A surface made of β-strands and covered in oily side chains offers a binder few charges to pair with, and most of its backbone groups already bond to one another. The problem is to fit such a surface by shape while finding whatever polar partners remain. The target here is an outer membrane β-barrel protein from Flavobacteriaceae, possibly one domain of it, and the binder is a helical miniprotein of 73 residues.

Target sequence: MKKLFLAAFAVFAFASVNAQEFKAGVNAGLPIGDAGDFSTFAIAVELGYLFEVSEDFQAGPTVGFNHSFGDSDIIDEDFSWLPIAAAGRFAVSEEFTLGADLGYAIGVAPDGIDSGFYYAPRVQYGVSDALDIVLAYRGISLDGISWSQITLGVEFGL

Starting binder: SAPTMLEEIKKYLSKKDAKKLQKLFDKMKKKFFDIFIEVAKADGGDFKDVKKAFKKMAKAAIKFFDYIFKALN

This is the structural model for those sequences.
């Protein structure tokens, strides 16, 4: 914990001389793999505060809410997590950005659902200076399985 | 230099409404960072206070966006 705080402080101190951007995202998608055995549709909303670490690279904290709608033919439950993550974004061109979010998805529903490692590689296409289209794989590692979805959505600056 | 929702919307508001929108934005930002404070304080996989902080941030975000929609209509 102490080393993590020192690393976060060093990153924050460095980023304080650079521009910062508060970002919101809304995403919808379909389950992949093990999640598809129990669910049919997913949404993910997220909020992040990204620091410009360099001209082409941004990084910062994110929080979100991921909700998977249960397949009523199989189970009478929906599944929700609260991912807490660090985001990295690397501009590979004027229009395209590659990124990943890494962290931990806190189980929210149903009661007693497991938490796990969260990973979300993504690609973003800037349709304007204010709006990106986002394609992402959003995975949660749960006791030897992966609760995953592919989402399409938008991200915009606040 | 990229435009933000906050600054673009403020161009169409009175000074009073722009100040209110800025206050709602600042509250949302504070509640966002409060979540990470609670993560740092979490003990032994007990995330109850992290979840509470997220709910507070979500309520602040709803108020911010609701004000935008009302102000633009």

Nothing here is measured in a laboratory: the structures and the outcomes are all computed. In the starting model, the binder's second and third helices lie against the target's strands, while its N-terminal segment meets the target's C-terminus. Each mutant is made from the running best and compared with it.

F33V, in the binder's second helix, gives weaker predicted binding. Phe33 rests against the target's Tyr49, whereas valine finds no lasting partner, and the binder's Pro3 also loses the target's Asp129. The short side chain probably cannot reach across to the tyrosine ring. Phe33 stays.

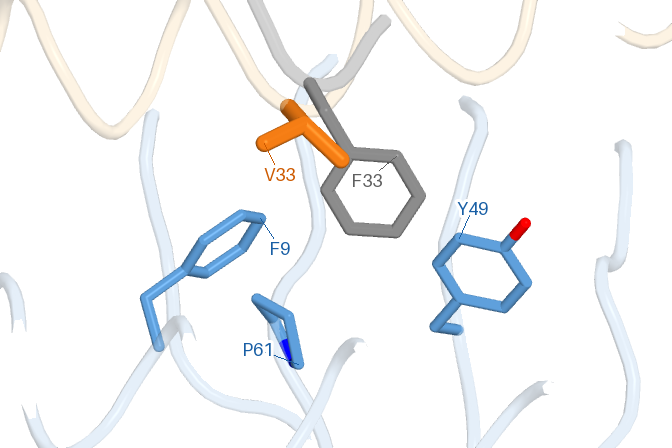
F33V, with the old side chain in gray, the new one in orange, and target residues Phe9, Tyr49 and Pro61 in blue. These views use one predicted model apiece and draw its polar contacts as dashes; only those that persist from model to model count as bonds in the text.

V39A, further along that helix, leaves predicted binding about the same. Val39 leans on the target's Ile84, which alanine only grazes, so this contact seems to contribute little. The running best is unchanged.

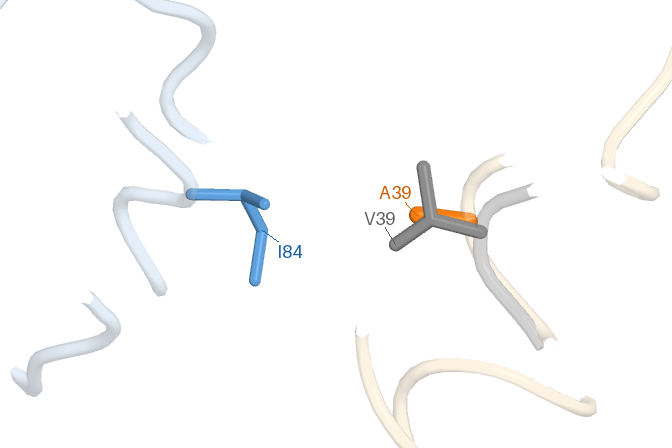
V39A beside the target's Ile84.

F32V is heavily disfavored by the calculation. From the second helix, Phe32 spreads over the target's Phe22, Leu47, Gly48, Tyr49, Pro61 and Val63. With valine, the model cannot place the binder reliably at all. Glycine has no side chain, so Gly48 plausibly leaves a hollow that a flat ring can cover and valine cannot. Phe32 is retained.

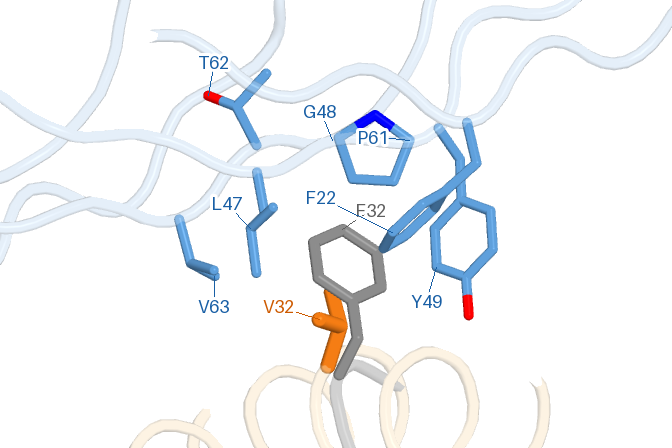
F32V with target residues Phe22, Leu47, Gly48, Tyr49, Pro61 and Val63.

M5L, in the first helix, makes a better predicted binder. Met5 touches the target's Phe156 and Leu158 and forms a backbone-to-backbone hydrogen bond with Gly157. Leucine gives up Phe156, keeps the rest and adds a backbone bond to Leu158. Elsewhere, the binder's Pro3 gains the target's Ala130, and its Met28 gains Leu158. The branched, less flexible side chain may seat this segment better against the target's chain end. This mutant becomes the running best.

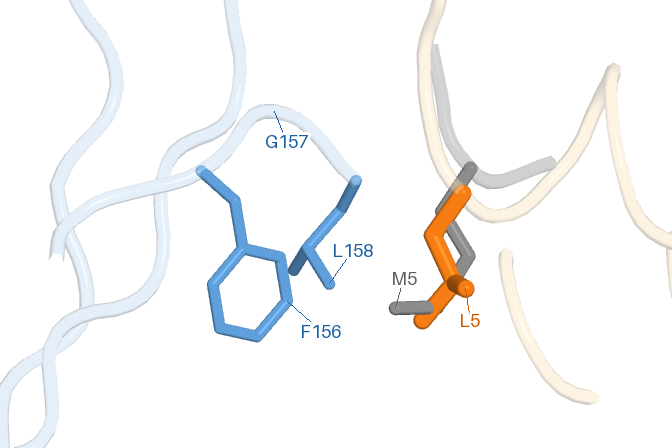
M5L near the target's Phe156, Gly157 and Leu158.

With F36P, in the second helix, predicted binding is weaker. Phe36 covers the target's Pro61, Thr62 and Ile84, while proline touches only the target's Phe5. The binder's Ile35 picks up Ile84, apparently without making up the loss. Proline both removes the aromatic ring and lacks the amide hydrogen that a helix uses, so either could be responsible. The mutation is dropped.

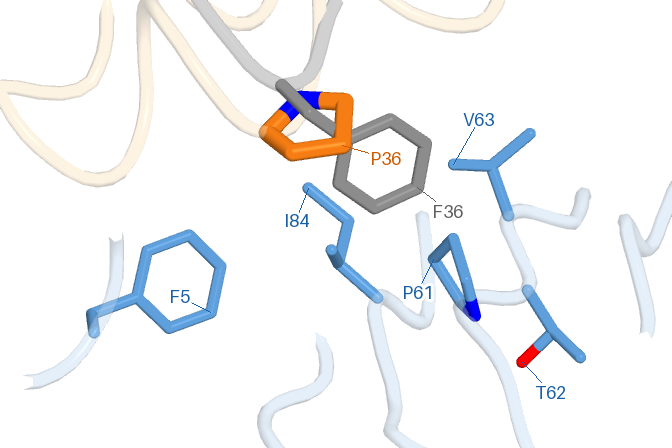
F36P with target residues Phe5, Pro61, Thr62, Val63 and Ile84.

Y12L, in the first helix, makes little difference to the calculation and is set aside. Neither side chain keeps in contact with the target. The binder's Leu5 loses its backbone bond to the target's Leu158, and Met28 loses touch with the same residue, suggesting that neither interaction is essential.

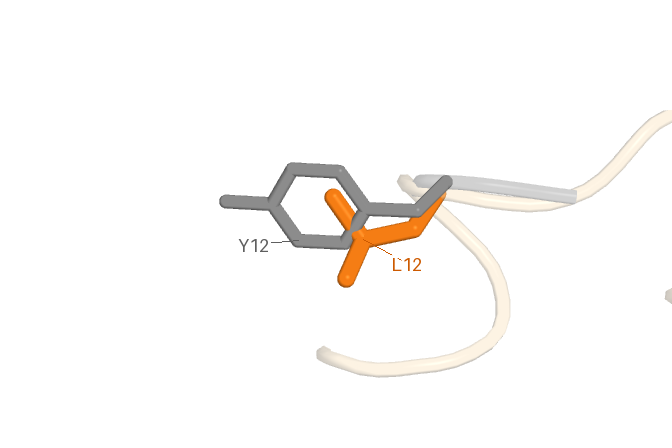
Y12L, with no target residue close enough to be drawn.

A2G, in the N-terminal loop, is likewise neutral for predicted binding. Alanine and glycine both just brush the target's Asp129, so the methyl group appears dispensable. Ala2 remains.

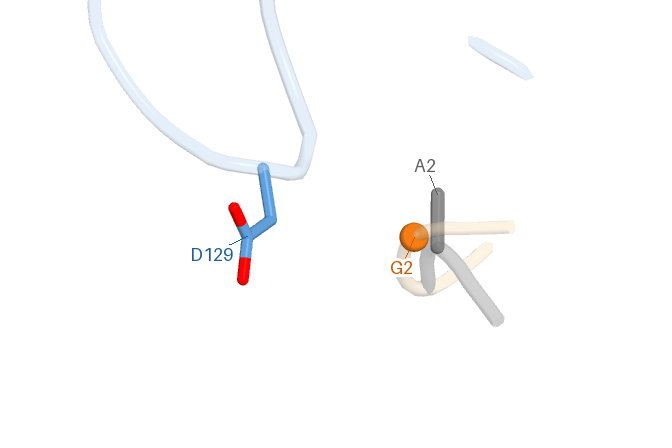
A2G next to the target's Asp129.

I35M, in the second helix, yields neither a better nor a poorer predicted binder. Methionine meets the target's Val63 as isoleucine does, and the binder's Met57 now reaches Val63 too. A longer, flexible chain seems tolerated without advantage, and it is not kept.

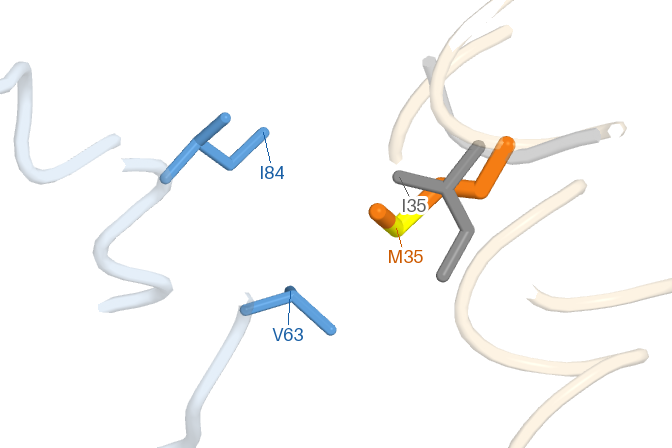
I35M with the target's Val63 and Ile84.

M57F, in the third helix, makes a far poorer predicted binder. Met57 lies against the target's Leu47, and phenylalanine touches both Leu47 and Val63. Meanwhile, the binder's Leu5 loses its backbone bond to the target's Leu158, Met28 loses Leu158, and Phe54 loses the target's Phe65. The Leu158 losses also occur harmlessly in Y12L, so they are an unlikely explanation. A rigid ring may crowd a space to which methionine can adapt. Met57 stays.

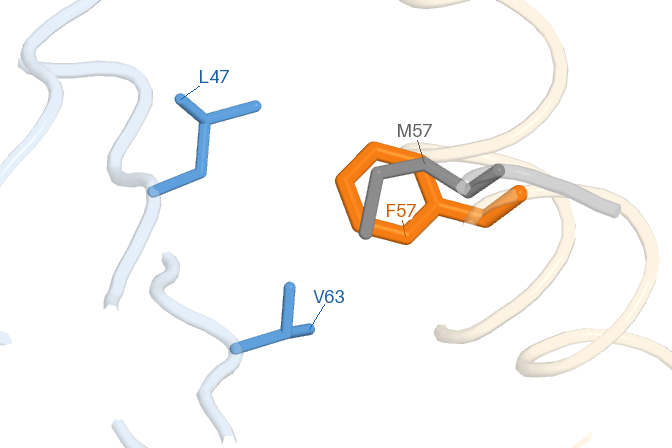
M57F beside the target's Leu47 and Val63.

F47M, also in the third helix, hardly shifts predicted binding. The binder's Phe47 contacts the target's Tyr104 and Ile106, and methionine retains only Ile106. The binder's Lys51 gains Ile106, its Phe54 trades the target's Phe65 for Ile84, and its Met28 loses Leu158. This end of the interface seems able to rearrange at little cost. The running best stands.

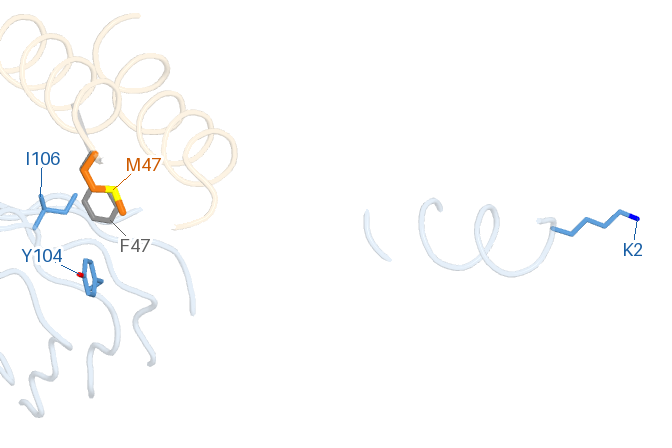
F47M with target residues Lys2, Tyr104 and Ile106.

P3R, in the N-terminal loop, is neither favored nor disfavored by the calculation. Arginine touches the target's Asp129 and Ala130, just as proline does. Although the charges are complementary, no salt bridge appears, and Pro3 is kept.

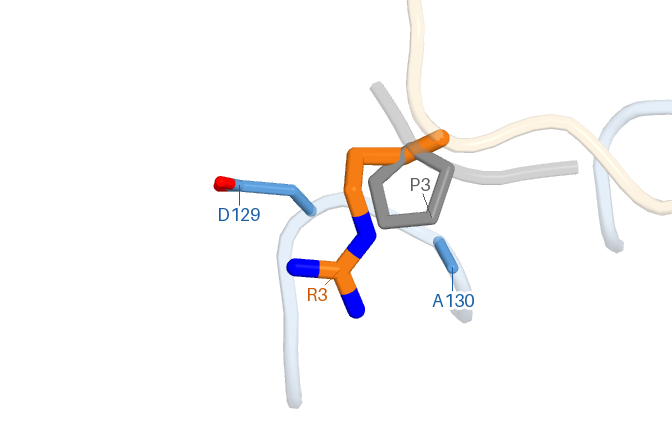
P3R near the target's Asp129 and Ala130.

With I35V, predicted binding is stronger. Isoleucine sits against the target's Val63, whereas valine makes only glancing contact with Val63 and Ile84. The binder's Met57 gains Val63, but it also does so in the neutral I35M, so the contacts alone do not explain the gain. Perhaps the smaller residue lets the helices settle more comfortably on the strands. Val35 joins Leu5 in the running best.

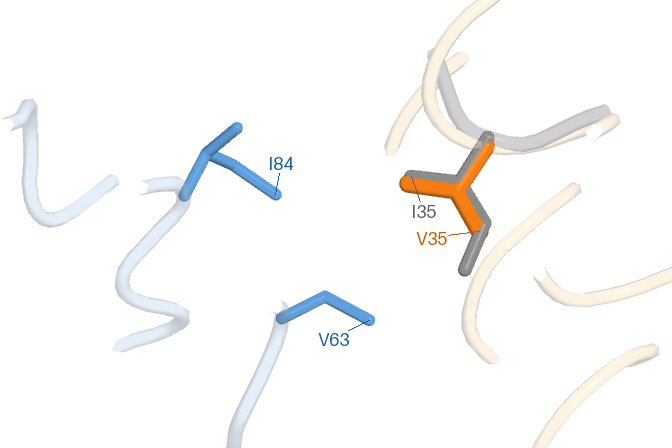
I35V with the target's Val63 and Ile84.

F32H leaves predicted binding essentially level. Histidine keeps the target's Phe22, Leu47 and Gly48, lets go of Tyr49, Pro61 and Val63, and forms a hydrogen bond to the backbone of Leu47. The binder's Met28 gains Leu47 and its Val35 firms up against Val63, while Phe33 loses Tyr49. Set beside F32V, this suggests that a flat ring is what matters, with the new bond perhaps offsetting reduced coverage. Phe32 remains.

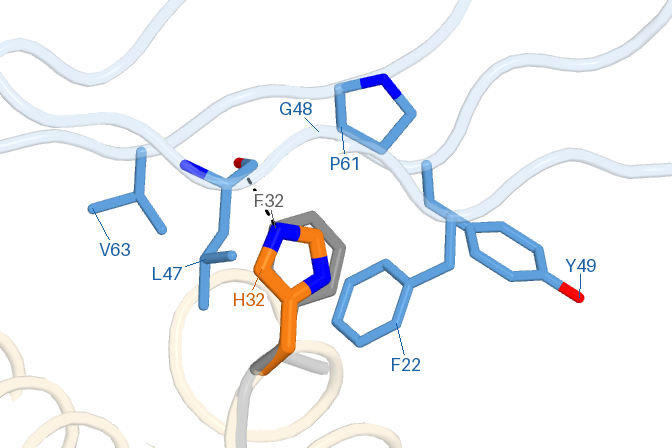
F32H with target residues Phe22, Leu47, Gly48, Tyr49, Pro61 and Val63.

F64Y, in the third helix, is favored by the calculation. Phe64 only skims the target's Leu158, but tyrosine forms a hydrogen bond to that residue's backbone. Leu158 ends the target chain shown, where backbone oxygens are more available than within a sheet. The added hydroxyl probably turns a marginal contact into a specific one. Tyr64 enters the running best.

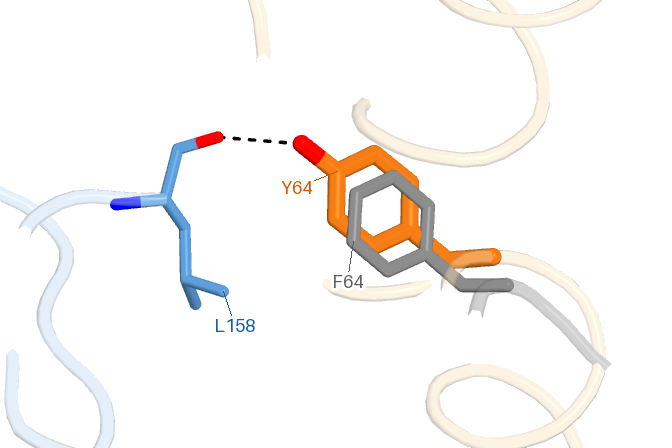
F64Y beside the target's Leu158.

Y67F, one helical turn further on, has no appreciable effect on predicted binding. Neither ring has a steady partner on the target, so this hydroxyl presumably has no interface role. Tyr67 stays.

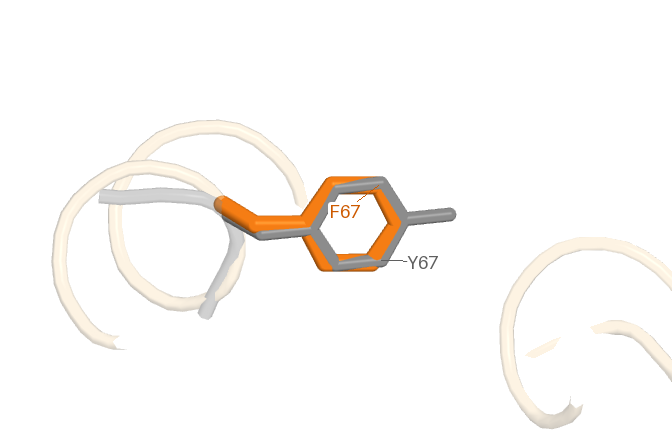
Y67F, with no target residue near enough to be shown.

For A2N, predicted binding is again about the same. Ala2 lightly touches the target's Glu21 and Asp129, and asparagine forms a hydrogen bond with Glu21. A bond from a mobile chain end may repay little more than the cost of holding it still. The mutation is not carried forward.

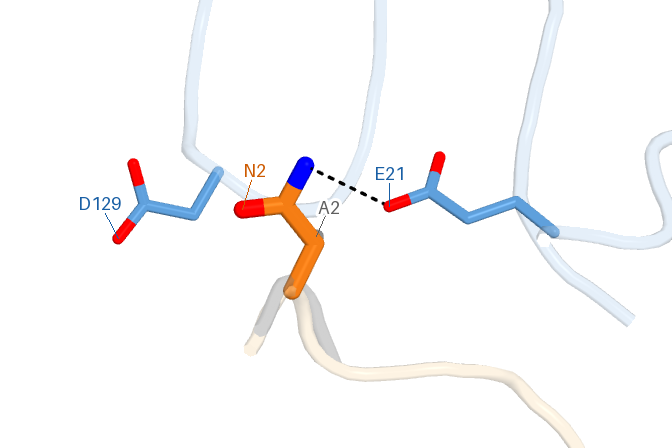
A2N near the target's Glu21 and Asp129.

F36Y gives a comparable predicted binder. Tyrosine preserves phenylalanine's contacts with the target's Pro61, Thr62, Val63 and Ile84, reaches the target's Phe5, and forms hydrogen bonds to the backbones of Thr62 and Ala85. Burying a hydroxyl has a cost, which these bonds may only just cover. Phe36 is retained.

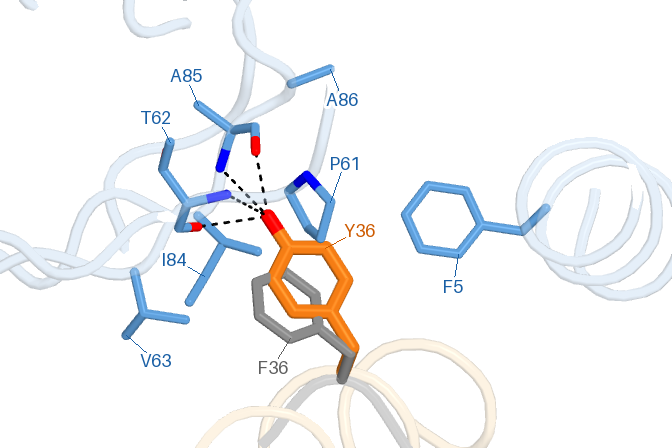
F36Y with target residues Phe5, Pro61, Thr62, Val63, Ile84 and Ala85.

The best design overall is M5L+I35V+F64Y, a far better predicted binder than the starting sequence, with a confidently modelled interface.

Final binder: SAPTLLEEIKKYLSKKDAKKLQKLFDKMKKKFFDVFIEVAKADGGDFKDVKKAFKKMAKAAIKYFDYIFKALN

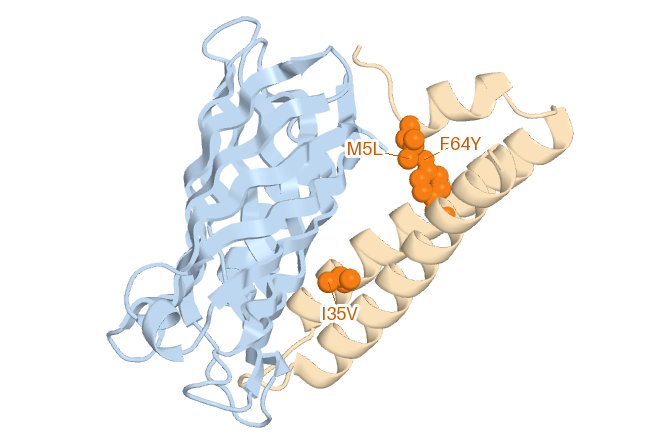
The whole final complex, with the target in pale blue, the binder in pale orange and the side chains that differ from the start as orange spheres.

For this target, the predictions favor broad rings on the binder's second helix. Position 32 needs a flat ring, phenylalanine or histidine, over the target's Phe22, Leu47 and Gly48. Position 36 takes phenylalanine or tyrosine over Pro61, Thr62 and Ile84, and position 33 prefers phenylalanine to valine. Near the target's Val63, the calculation favors restraint, with a small valine at binder position 35 and a flexible methionine at 57. At the target's C-terminus, it favors leucine at binder position 5, bonded through its backbone to Gly157, and tyrosine at 64, bonded to Leu158. The binder's Phe54 and Phe65 add hydrophobic contact but are untested, while positions 2, 3, 12, 39, 47 and 67 tolerate the substitutions tried.

The predictions argue against valine at 32 or 33, proline at 36 and phenylalanine at 57. They also caution against assuming that an extra contact or hydrogen bond is a gain, since its value depends on where it forms and what it displaces.